# Fitting a nanobody to a DUF504 domain

The surface covered by this binder runs from a tryptophan-bearing helix through a proline-containing loop and across to the edge of a β-strand. It belongs to the target, a DUF504 domain-containing protein from Thermofilum sp. The binder is a 118-residue nanobody that reaches it with three loops, CDR1, CDR2 and CDR3. Every structure and binding outcome here is a prediction drawn from a modeled interface, not a measurement.

Target sequence: MPSNPLRDLFNRILWDPSIDPSEIIVCYVSRGAPGDREEFYGAQILKVWSRGVDVNIGGKRKYVPFHRIILVKNVKKGKILFKSPRLV

Starting binder: QVQLVESGGGLVQAGGSLRLSCAASGSISILLWMGWYRQAPGKERELVAAILSNGDSTYYADSVKGRFTISRDNAKNTVYLQMNSLKPEDTAVYYCAAKAKIGVKSYWGQGTQVTVSS

Modelled complex:
């Protein structure tokens, strides 16, 4: 069964006890935001779906599809965990 | 600071059911998830099931999917593990566990024995 790399990554961020979710930043395309981009931390993830995640942003649930995700990185360790192959 | 208190373990026949409870107290707003680990003699501790504190996402180990259900009662700050269709290989000490939102800090209960006889 093929797995989506982002689904597997977000599941690891949630359930791997060695990962600090507050160190994980996710950048995604968001029309209307400065630079058409927004961020959330791994600790804001509410649910991992097959093709996206629900996140808590400002007390509201927001669905972010995987295809909008540009970058996932551990900001404390300076390590990129995912980078979109697209330039945008 | 978080304290976890487990209950509900015991001896049960194969095919039977048990329900574990874990009540959390203290600074519970710092928790990302609560769940259950188990450890059988001579085996490594494994994460069995977990549920997010502020979401509805759950995790289950493959060995328990379809048989175990984790749930949360927010009014009581309590997490339950409903264990159905129990097998002798489910015999272990079950530990309630919680993980903090920040850092890799984990909190642990005292453990409760579950014994499934054939």
């Amino acid at each position: 069964m093929p797995s989506n790399p982002l689904r597997d990554l977000f599941n690891r961020i949630l359930w791997d006890p060695s990962i600090d979710p507050s160190e994980i930043i996710v950048c995604y395309v968001s029309r209307g935001a400065p630079g058409d981009r927004e961020e959330f931390y791994g600790a804001q993830i509410l649910k991992v779906w097959s093709r996206g995640v629900d996140v808590n942003i400002g007390g509201k649930r927001k669905y972010v599809p995987f295809h909008r995700i540009i970058l996932v990185k551990n900001v404390k360790k300076g390590k990129i965990l995912f980078k979109s192959p697209r330039l945008v | 600071q978080v304290q976890l208190v487990e209950s509900g373990g015991g001896l049960v026949q194969a095919g039977g059911s048990l329900r574990l409870s874990c009540a959390a107290s203290g600074s519970i707003s710092i928790l990302l998830w609560m769940g259950w680990y188990r450890q059988a003699p001579g085996k490594e501790r494994e994460l069995v099931a977990a549920i997010l504190s502020n979401g509805d996402s759950t995790y289950y180990a493959d060995s328990v999917k379809g048989r175990f259900t984790i749930s949360r009662d927010n009014a009581k700050n309590t997490v339950y593990l409903q264990m159905n269709s129990l097998k002798p290989e489910d015999t272990a000490v079950y530990y309630c566990a919680a993980k903090a939102k920040i850092g890799v800090k984990s909190y642990w209960g005292q453990g409760t024995q579950v014994t499934v006889s054939s």

Numbering is sequential along each chain and follows no antibody scheme. Target residues are marked as such, and all others are the binder's. Each design is made from, and compared with, the best so far, called the incumbent.

## 1. Leu32Phe

Leu32, in CDR1, rests against target Pro21. The Leu32Phe variant is predicted to be a far better binder than the starting design, and becomes the incumbent.

Phe32 keeps that contact and also reaches target Leu14 and Ala43, while binder Ser57 gains contact with target Trp15. The larger ring probably fills a hydrophobic patch that leucine only partly covers.

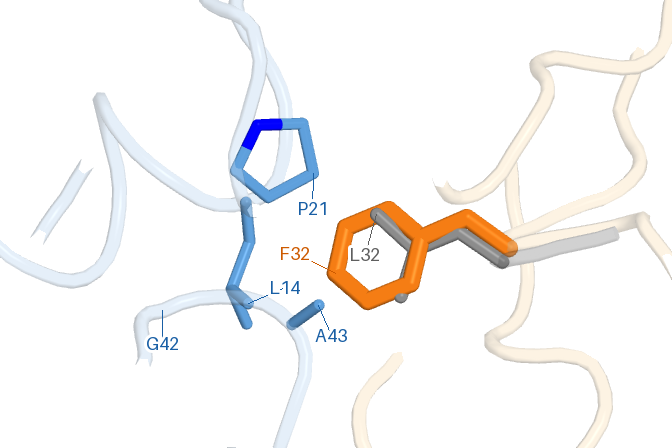
Leu32Phe, with the old side chain gray, the new one orange, and target Leu14, Pro21, Gly42 and Ala43 blue. In every panel, a dashed line is a polar contact in that particular model; the text goes by what most predictions agree on, which may be fewer bonds.

## 2. Ser57Asp

Ser57, in CDR2, lies against target Trp15 and hydrogen-bonds to the backbone of target Leu46 and Val48. With Ser57Asp, predicted affinity falls steeply, and the incumbent stays.

The variant cannot be placed on the target with confidence. A negative charge may be costly so near backbone carbonyls, but no modeled contacts confirm this.

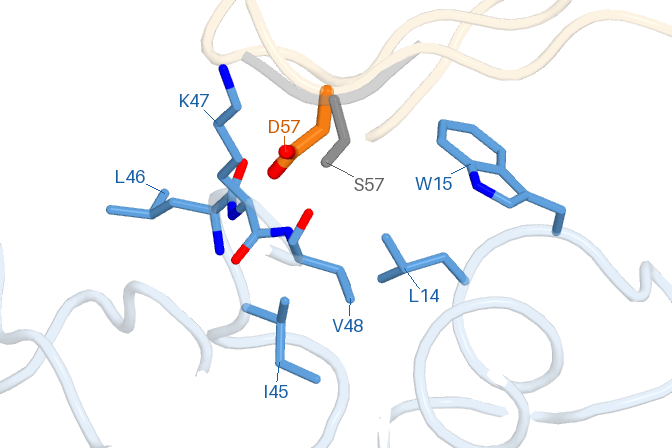
Ser57Asp laid onto the earlier pose, near target Trp15, Leu46, Lys47 and Val48.

## 3. Ser57Asp/Ile102Val/Val104Thr

Ser57Asp now comes with two CDR3 mutations, Ile102Val and Val104Thr. Ile102 grazes target Asp20 and Ser22, and Val104 sits against target Ser18 and Asp20. In silico, affinity improves over the incumbent, and all three mutations are carried forward.

Asp57 keeps serine's hydrogen bonds, contacts target Leu14 and Trp15, and forms a salt bridge with target Lys47, against which binder Asp56 no longer packs. Val102 and Thr104 have the same partners as before. Since Ser57Asp alone fares badly, one or both CDR3 mutations appear to change its effect. Threonine's hydroxyl may suit the polar target loop.

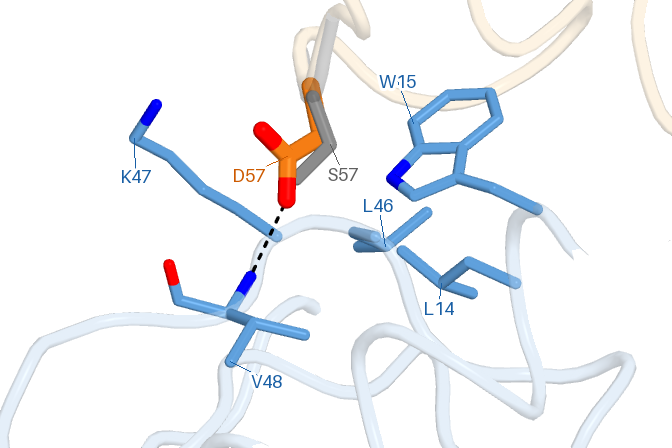
Ser57Asp among target Leu14, Trp15, Leu46, Lys47 and Val48.

## 4. Met34Arg

Met34, in CDR1, has no lasting contact with the target. Under Met34Arg, the interaction is expected to be essentially unaffected, and the mutation is not kept.

Arg34 finds no steady partner either, probably because this position faces away from the interface.

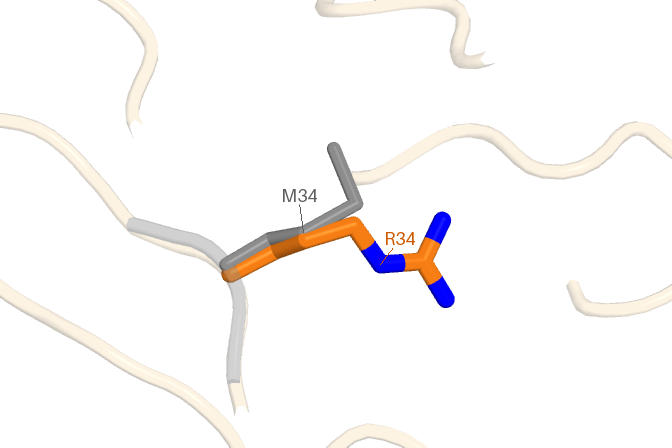
Met34Arg, with no target residue close enough to draw.

## 5. Lys101Leu

Lys101, in CDR3, brushes target Asp20, Pro21, Ser22 and Ala43. The modeled interaction of the Lys101Leu variant keeps about the strength of the incumbent, which stays.

Leu101 touches the same residues just as lightly. The salt bridge from Asp57 to target Lys47 disappears without evident cost, suggesting that it contributes little.

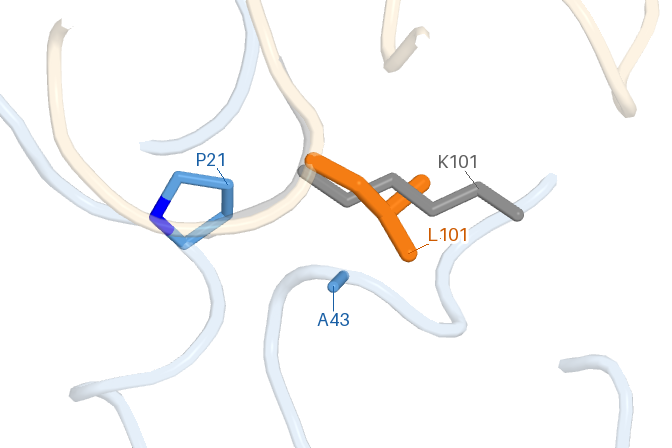
Lys101Leu beside target Pro21 and Ala43.

## 6. Asp56Glu

Asp56, in CDR2, pairs its backbone with that of target Leu46 and forms a salt bridge with target Arg61. The Asp56Glu variant is predicted to be a far worse binder than the incumbent, and is set aside.

No reliable binding arrangement emerges. Glutamate preserves the charge but adds a methylene group, so the position probably depends on side-chain length and geometry.

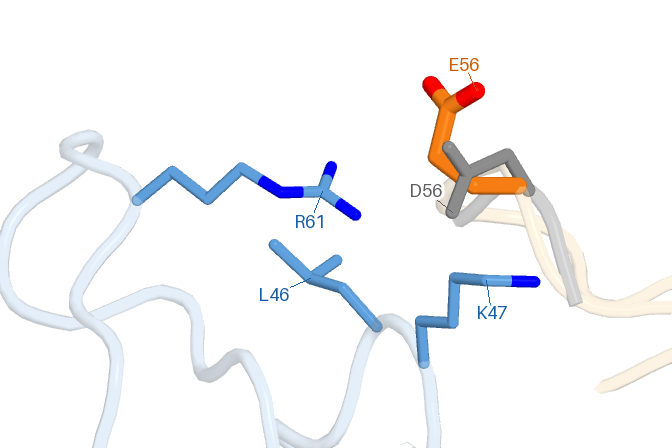
Asp56Glu overlaid on the earlier pose, with target Leu46, Lys47 and Arg61.

## 7. Val102Thr

Val102 only skims target Asp20 and Ser22. When the binder is modified through Val102Thr, its computed affinity holds roughly steady, and valine is retained.

Thr102 settles against target Ser22, while Lys99 gains a hydrogen bond to the backbone of target Pro17 and contact with target Pro21. Added contacts need not bring a net gain, perhaps because polar groups give up water to make them.

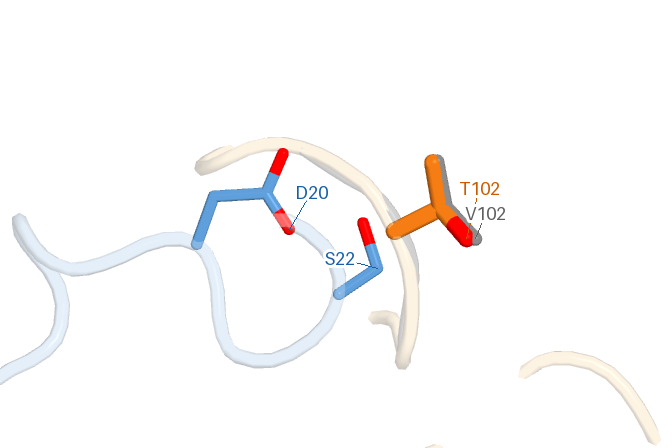
Val102Thr next to target Asp20 and Ser22.

## 8. Ala50Leu/Asp57Glu/Tyr59Phe

Ala50, Asp57 and Tyr59, all in CDR2, surround target Trp15, and Asp57 also holds the target strand. In silico, the affinity of the Ala50Leu/Asp57Glu/Tyr59Phe variant declines sharply relative to the incumbent, which stands.

All three new residues still touch target Trp15, but Glu57 loses its other contacts, and Asp56 loses its backbone bond to target Leu46. CDR2 seems to be pushed off the strand, though no single mutation can be blamed.

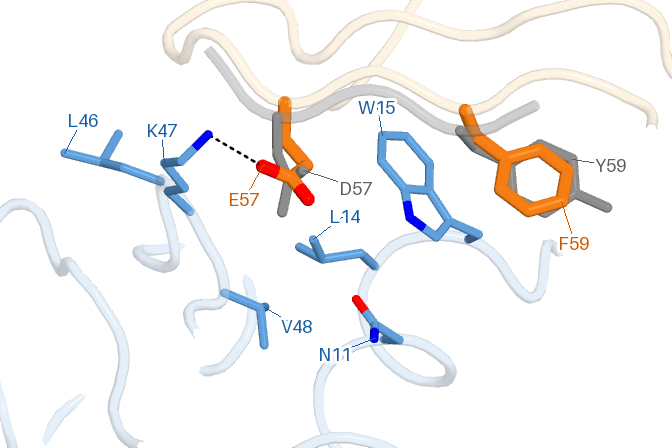
Asp57Glu and Tyr59Phe near target Leu14, Trp15, Leu46 and Lys47.

## 9. Thr104Val

Thr104 lies against target Ser18 and Asp20, and Thr104Val restores the starting residue. Under this mutation, the interaction is predicted to be strongly disfavored, so threonine stays.

The variant has no dependable placement. Valine is nearly the same size but has a methyl in place of the hydroxyl, which points to a role for polarity. Yet Val104 is tolerated alongside Ser57, and fares badly in both designs with Asp57. The contacts do not explain this apparent coupling.

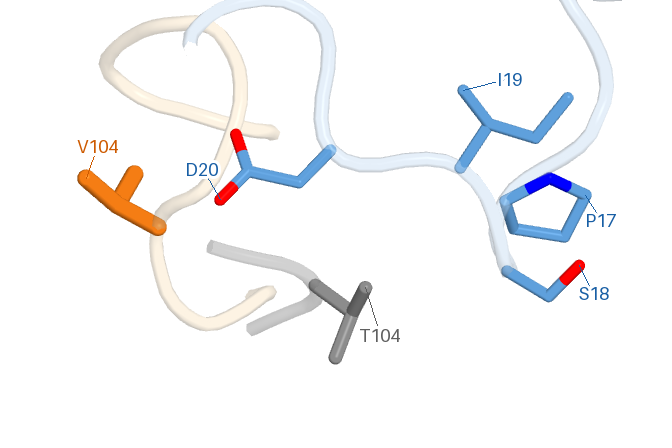
Thr104Val set on the earlier pose, beside target Pro17, Ser18, Ile19 and Asp20.

## 10. Thr58Gln/Lys99Arg/Gly103Val

Thr58, in CDR2, grazes target Trp15. In CDR3, Lys99 rests on target Pro17 and hydrogen-bonds to the backbone of target Ile19, while the Gly103 backbone bonds to target Asp20. The modeled interaction of Thr58Gln/Lys99Arg/Gly103Val loses much strength against the incumbent, and the design is dropped.

Its binding mode is uncertain. Larger residues may crowd the target loop, but this design cannot separate the three effects.

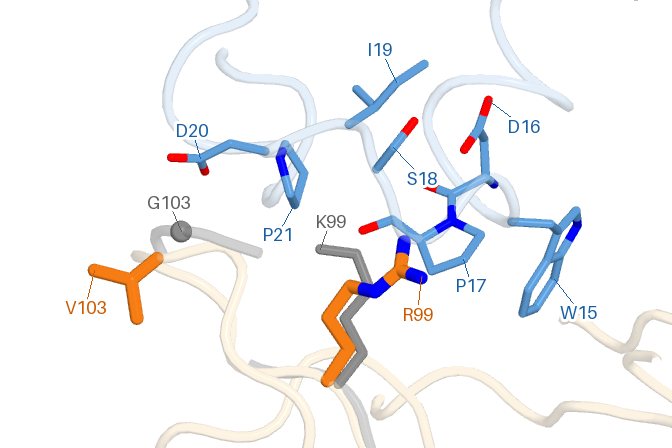
Lys99Arg and Gly103Val laid onto the earlier pose, along target Trp15 to Pro21.

## 11. Gly103Lys

Gly103Lys puts a long, positive side chain on the residue whose backbone bonds to target Asp20. The variant is predicted to be a far worse binder than the incumbent, and glycine remains.

No convincing complex forms in the model, despite the complementary charges. The close backbone approach may leave no room for lysine.

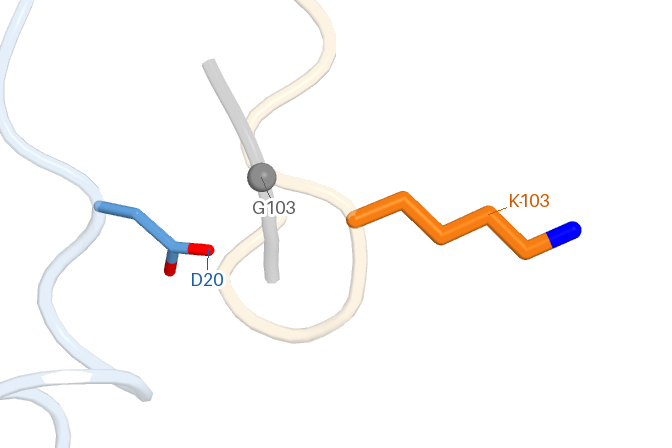
Gly103Lys overlaid on the earlier pose, beside target Asp20.

## 12. Phe32Tyr/Leu52Phe/Asn54Ser

Phe32 covers target Leu14, Pro21 and Ala43. In CDR2, Leu52 contacts target Trp15 and Leu46, and Asn54 brushes the latter. With Phe32Tyr/Leu52Phe/Asn54Ser, computed affinity falls steeply, and none of the mutations is kept.

The new contacts cannot be assigned reliably. A buried hydroxyl at position 32 or excess bulk at 52 could be responsible, as could a change in loop shape at 54.

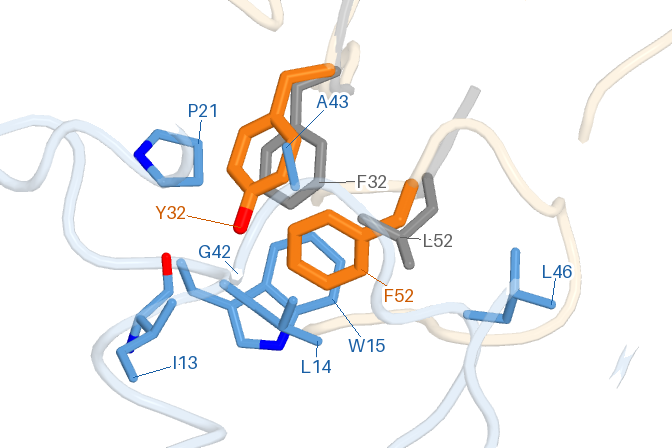
Phe32Tyr and Leu52Phe set on the earlier pose, near target Leu14, Trp15, Pro21, Ala43 and Leu46.

## 13. Gly103Ser

Gly103Ser adds a small, polar side chain where the binder's backbone meets target Asp20. In silico, affinity declines greatly relative to the incumbent, which is unchanged.

The variant lacks a trustworthy pose. Since serine and lysine are both poorly tolerated, the position probably needs either glycine's minimal size or a backbone conformation that other residues adopt with difficulty.

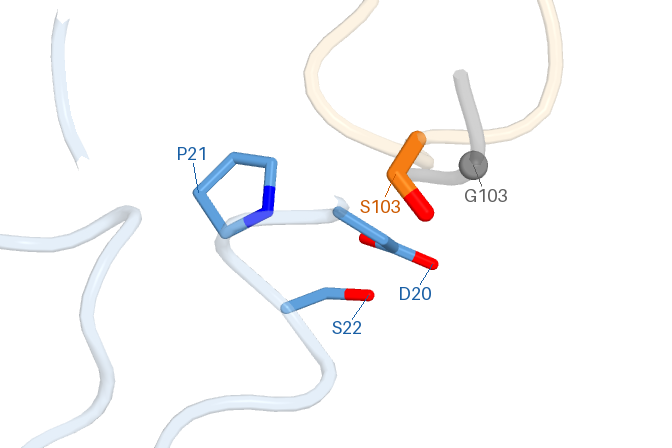
Gly103Ser laid onto the earlier pose, with target Asp20, Pro21 and Ser22.

## 14. Lys99Asn

Lys99 lies along target Pro17 and hydrogen-bonds to the backbone of target Ile19. Under Lys99Asn, the interaction is expected to be heavily disfavored, and lysine is retained.

Asn99 makes no steady contact with the target. Asparagine can donate hydrogen bonds too, but it is probably too short here, and it lacks lysine's hydrocarbon stretch for packing against proline.

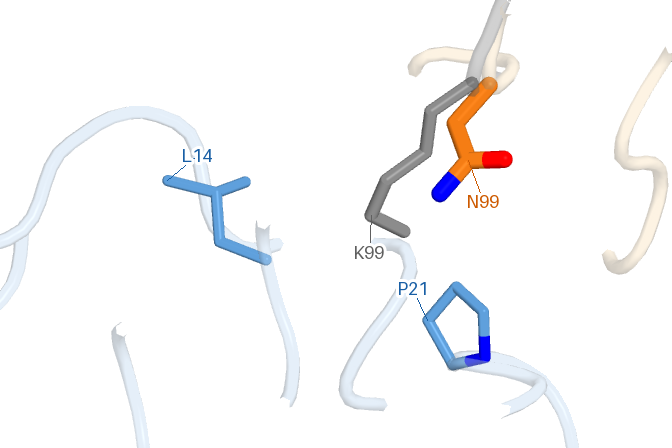
Lys99Asn, with the old binder laid onto the new pose, near target Leu14 and Pro21.

## 15. Leu52Phe/Gly55Arg/Asp56Leu

Leu52 contacts target Trp15 and Leu46, Gly55 skims target Leu46, and Asp56 bonds to target Leu46 and Arg61. The predicted interaction of Leu52Phe/Gly55Arg/Asp56Leu is far weaker than that of the incumbent, which stays.

Modeling yields no clear arrangement. Removing a negative charge and adding a positive one near target Arg61 is plausibly unfavorable, though added bulk or lost glycine flexibility could also matter.

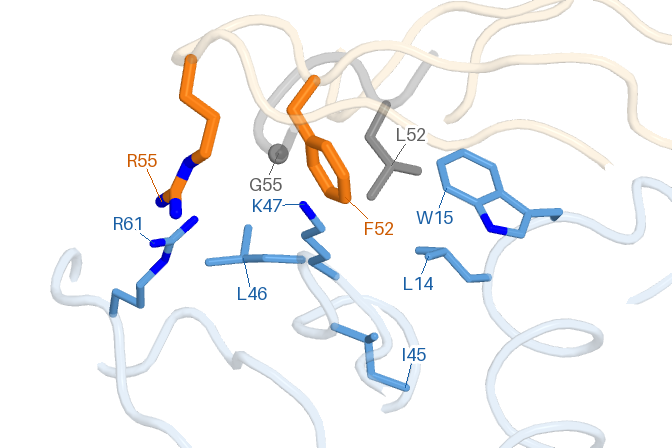
Leu52Phe and Gly55Arg with target Leu14, Trp15, Leu46 and Arg61.

## 16. Ala50Val/Asn54Gly/Asp56Glu

Ala50 sits against target Trp15, Asn54 lightly touches target Leu46, and Asp56 engages target Leu46 and Arg61. The Ala50Val/Asn54Gly/Asp56Glu variant is predicted to be a far worse binder than the incumbent, and is discarded.

Its position on the target is unresolved. Asp56Glu alone produces a large decline, so this design says little about the other two mutations.

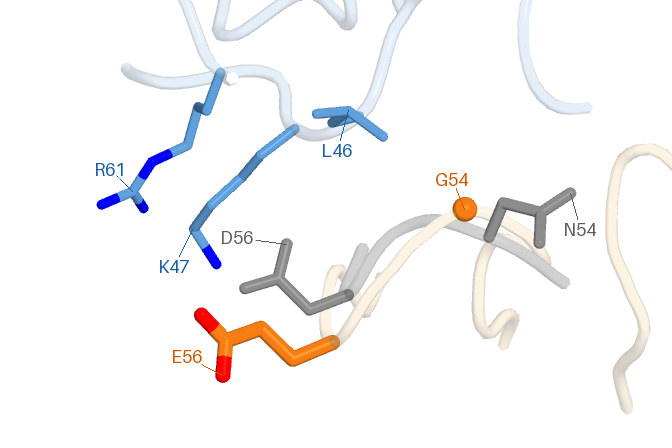
Asp56Glu and Asn54Gly near target Leu46, Lys47 and Arg61.

## 17. Phe32Leu

Phe32 spans target Leu14, Pro21 and Ala43. When Phe32Leu restores the starting residue, predicted affinity falls, and phenylalanine stays.

Leu32 reaches only target Pro21, and Asp57 loses both its contact with target Leu14 and its backbone bond to target Leu46. This agrees with design 1 and suggests that the ring also helps seat CDR2.

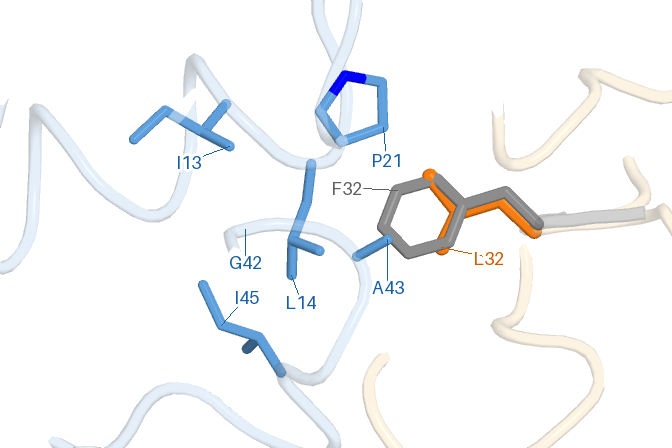
Phe32Leu among target Leu14, Pro21, Gly42 and Ala43.

## 18. Ser106Val

Ser106, in CDR3, has no persistent contact with the target. In silico, the affinity of the Ser106Val variant improves over the incumbent, and the mutation is kept.

Val106 just brushes target Pro17, too faint a contact to explain the gain. A β-branched residue might steady the base of CDR3.

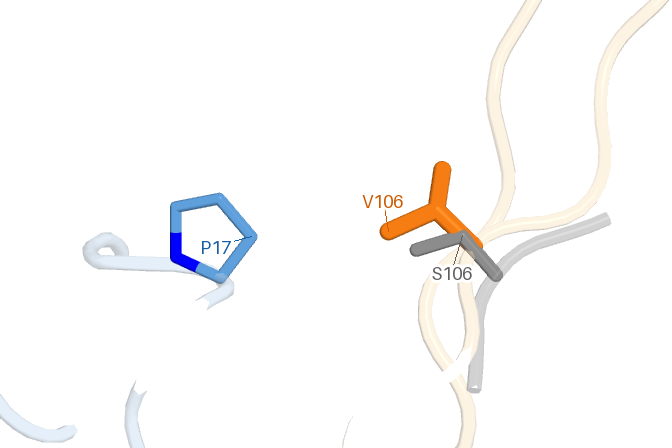
Ser106Val beside target Pro17.

## The resulting binder

Design 18 is the best overall. It carries Leu32Phe/Ser57Asp/Ile102Val/Val104Thr/Ser106Val, has a confidently modeled interface, and is predicted to bind far better than the starting nanobody.

Final sequence: QVQLVESGGGLVQAGGSLRLSCAASGSISILFWMGWYRQAPGKERELVAAILSNGDDTYYADSVKGRFTISRDNAKNTVYLQMNSLKPEDTAVYYCAAKAKVGTKVYWGQGTQVTVSS

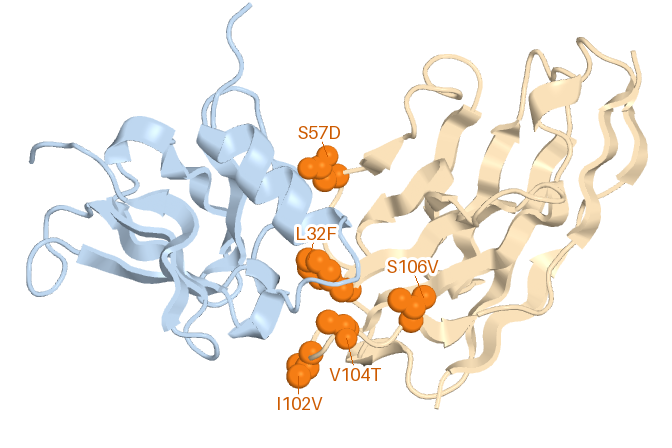
The whole final complex, with the target pale blue, the binder pale orange and side chains that differ from the start as orange spheres.

## What this target wants from a binder

The predictions favor a well-covered hydrophobic center. Phenylalanine suits position 32, over target Leu14, Pro21 and Ala43, better than leucine does. Trp33, Ala50, Leu52 and Tyr59 enclose target Trp15, and Trp33 also hydrogen-bonds to the backbone of target Leu14.

Along the target strand, they favor aspartates at 56 and 57, both bonded through their backbones to target Leu46. Asp56 also pairs with target Arg61, whereas the salt bridge from Asp57 to target Lys47 appears dispensable. Asp57 fares well only in designs that also carry Thr104.

Against the target loop, they favor the reach of lysine at 99, glycine at 103 and threonine at 104, with valine nearby at 106. Positions 34, 101 and 102 are indifferent to the single mutations tried.

The predictions argue against lengthening Asp56, shortening Lys99, giving position 103 a side chain, or combining Asp57 with Val104. Extra bulk at 50 or 52 is also suspect, although it is tested only alongside other mutations.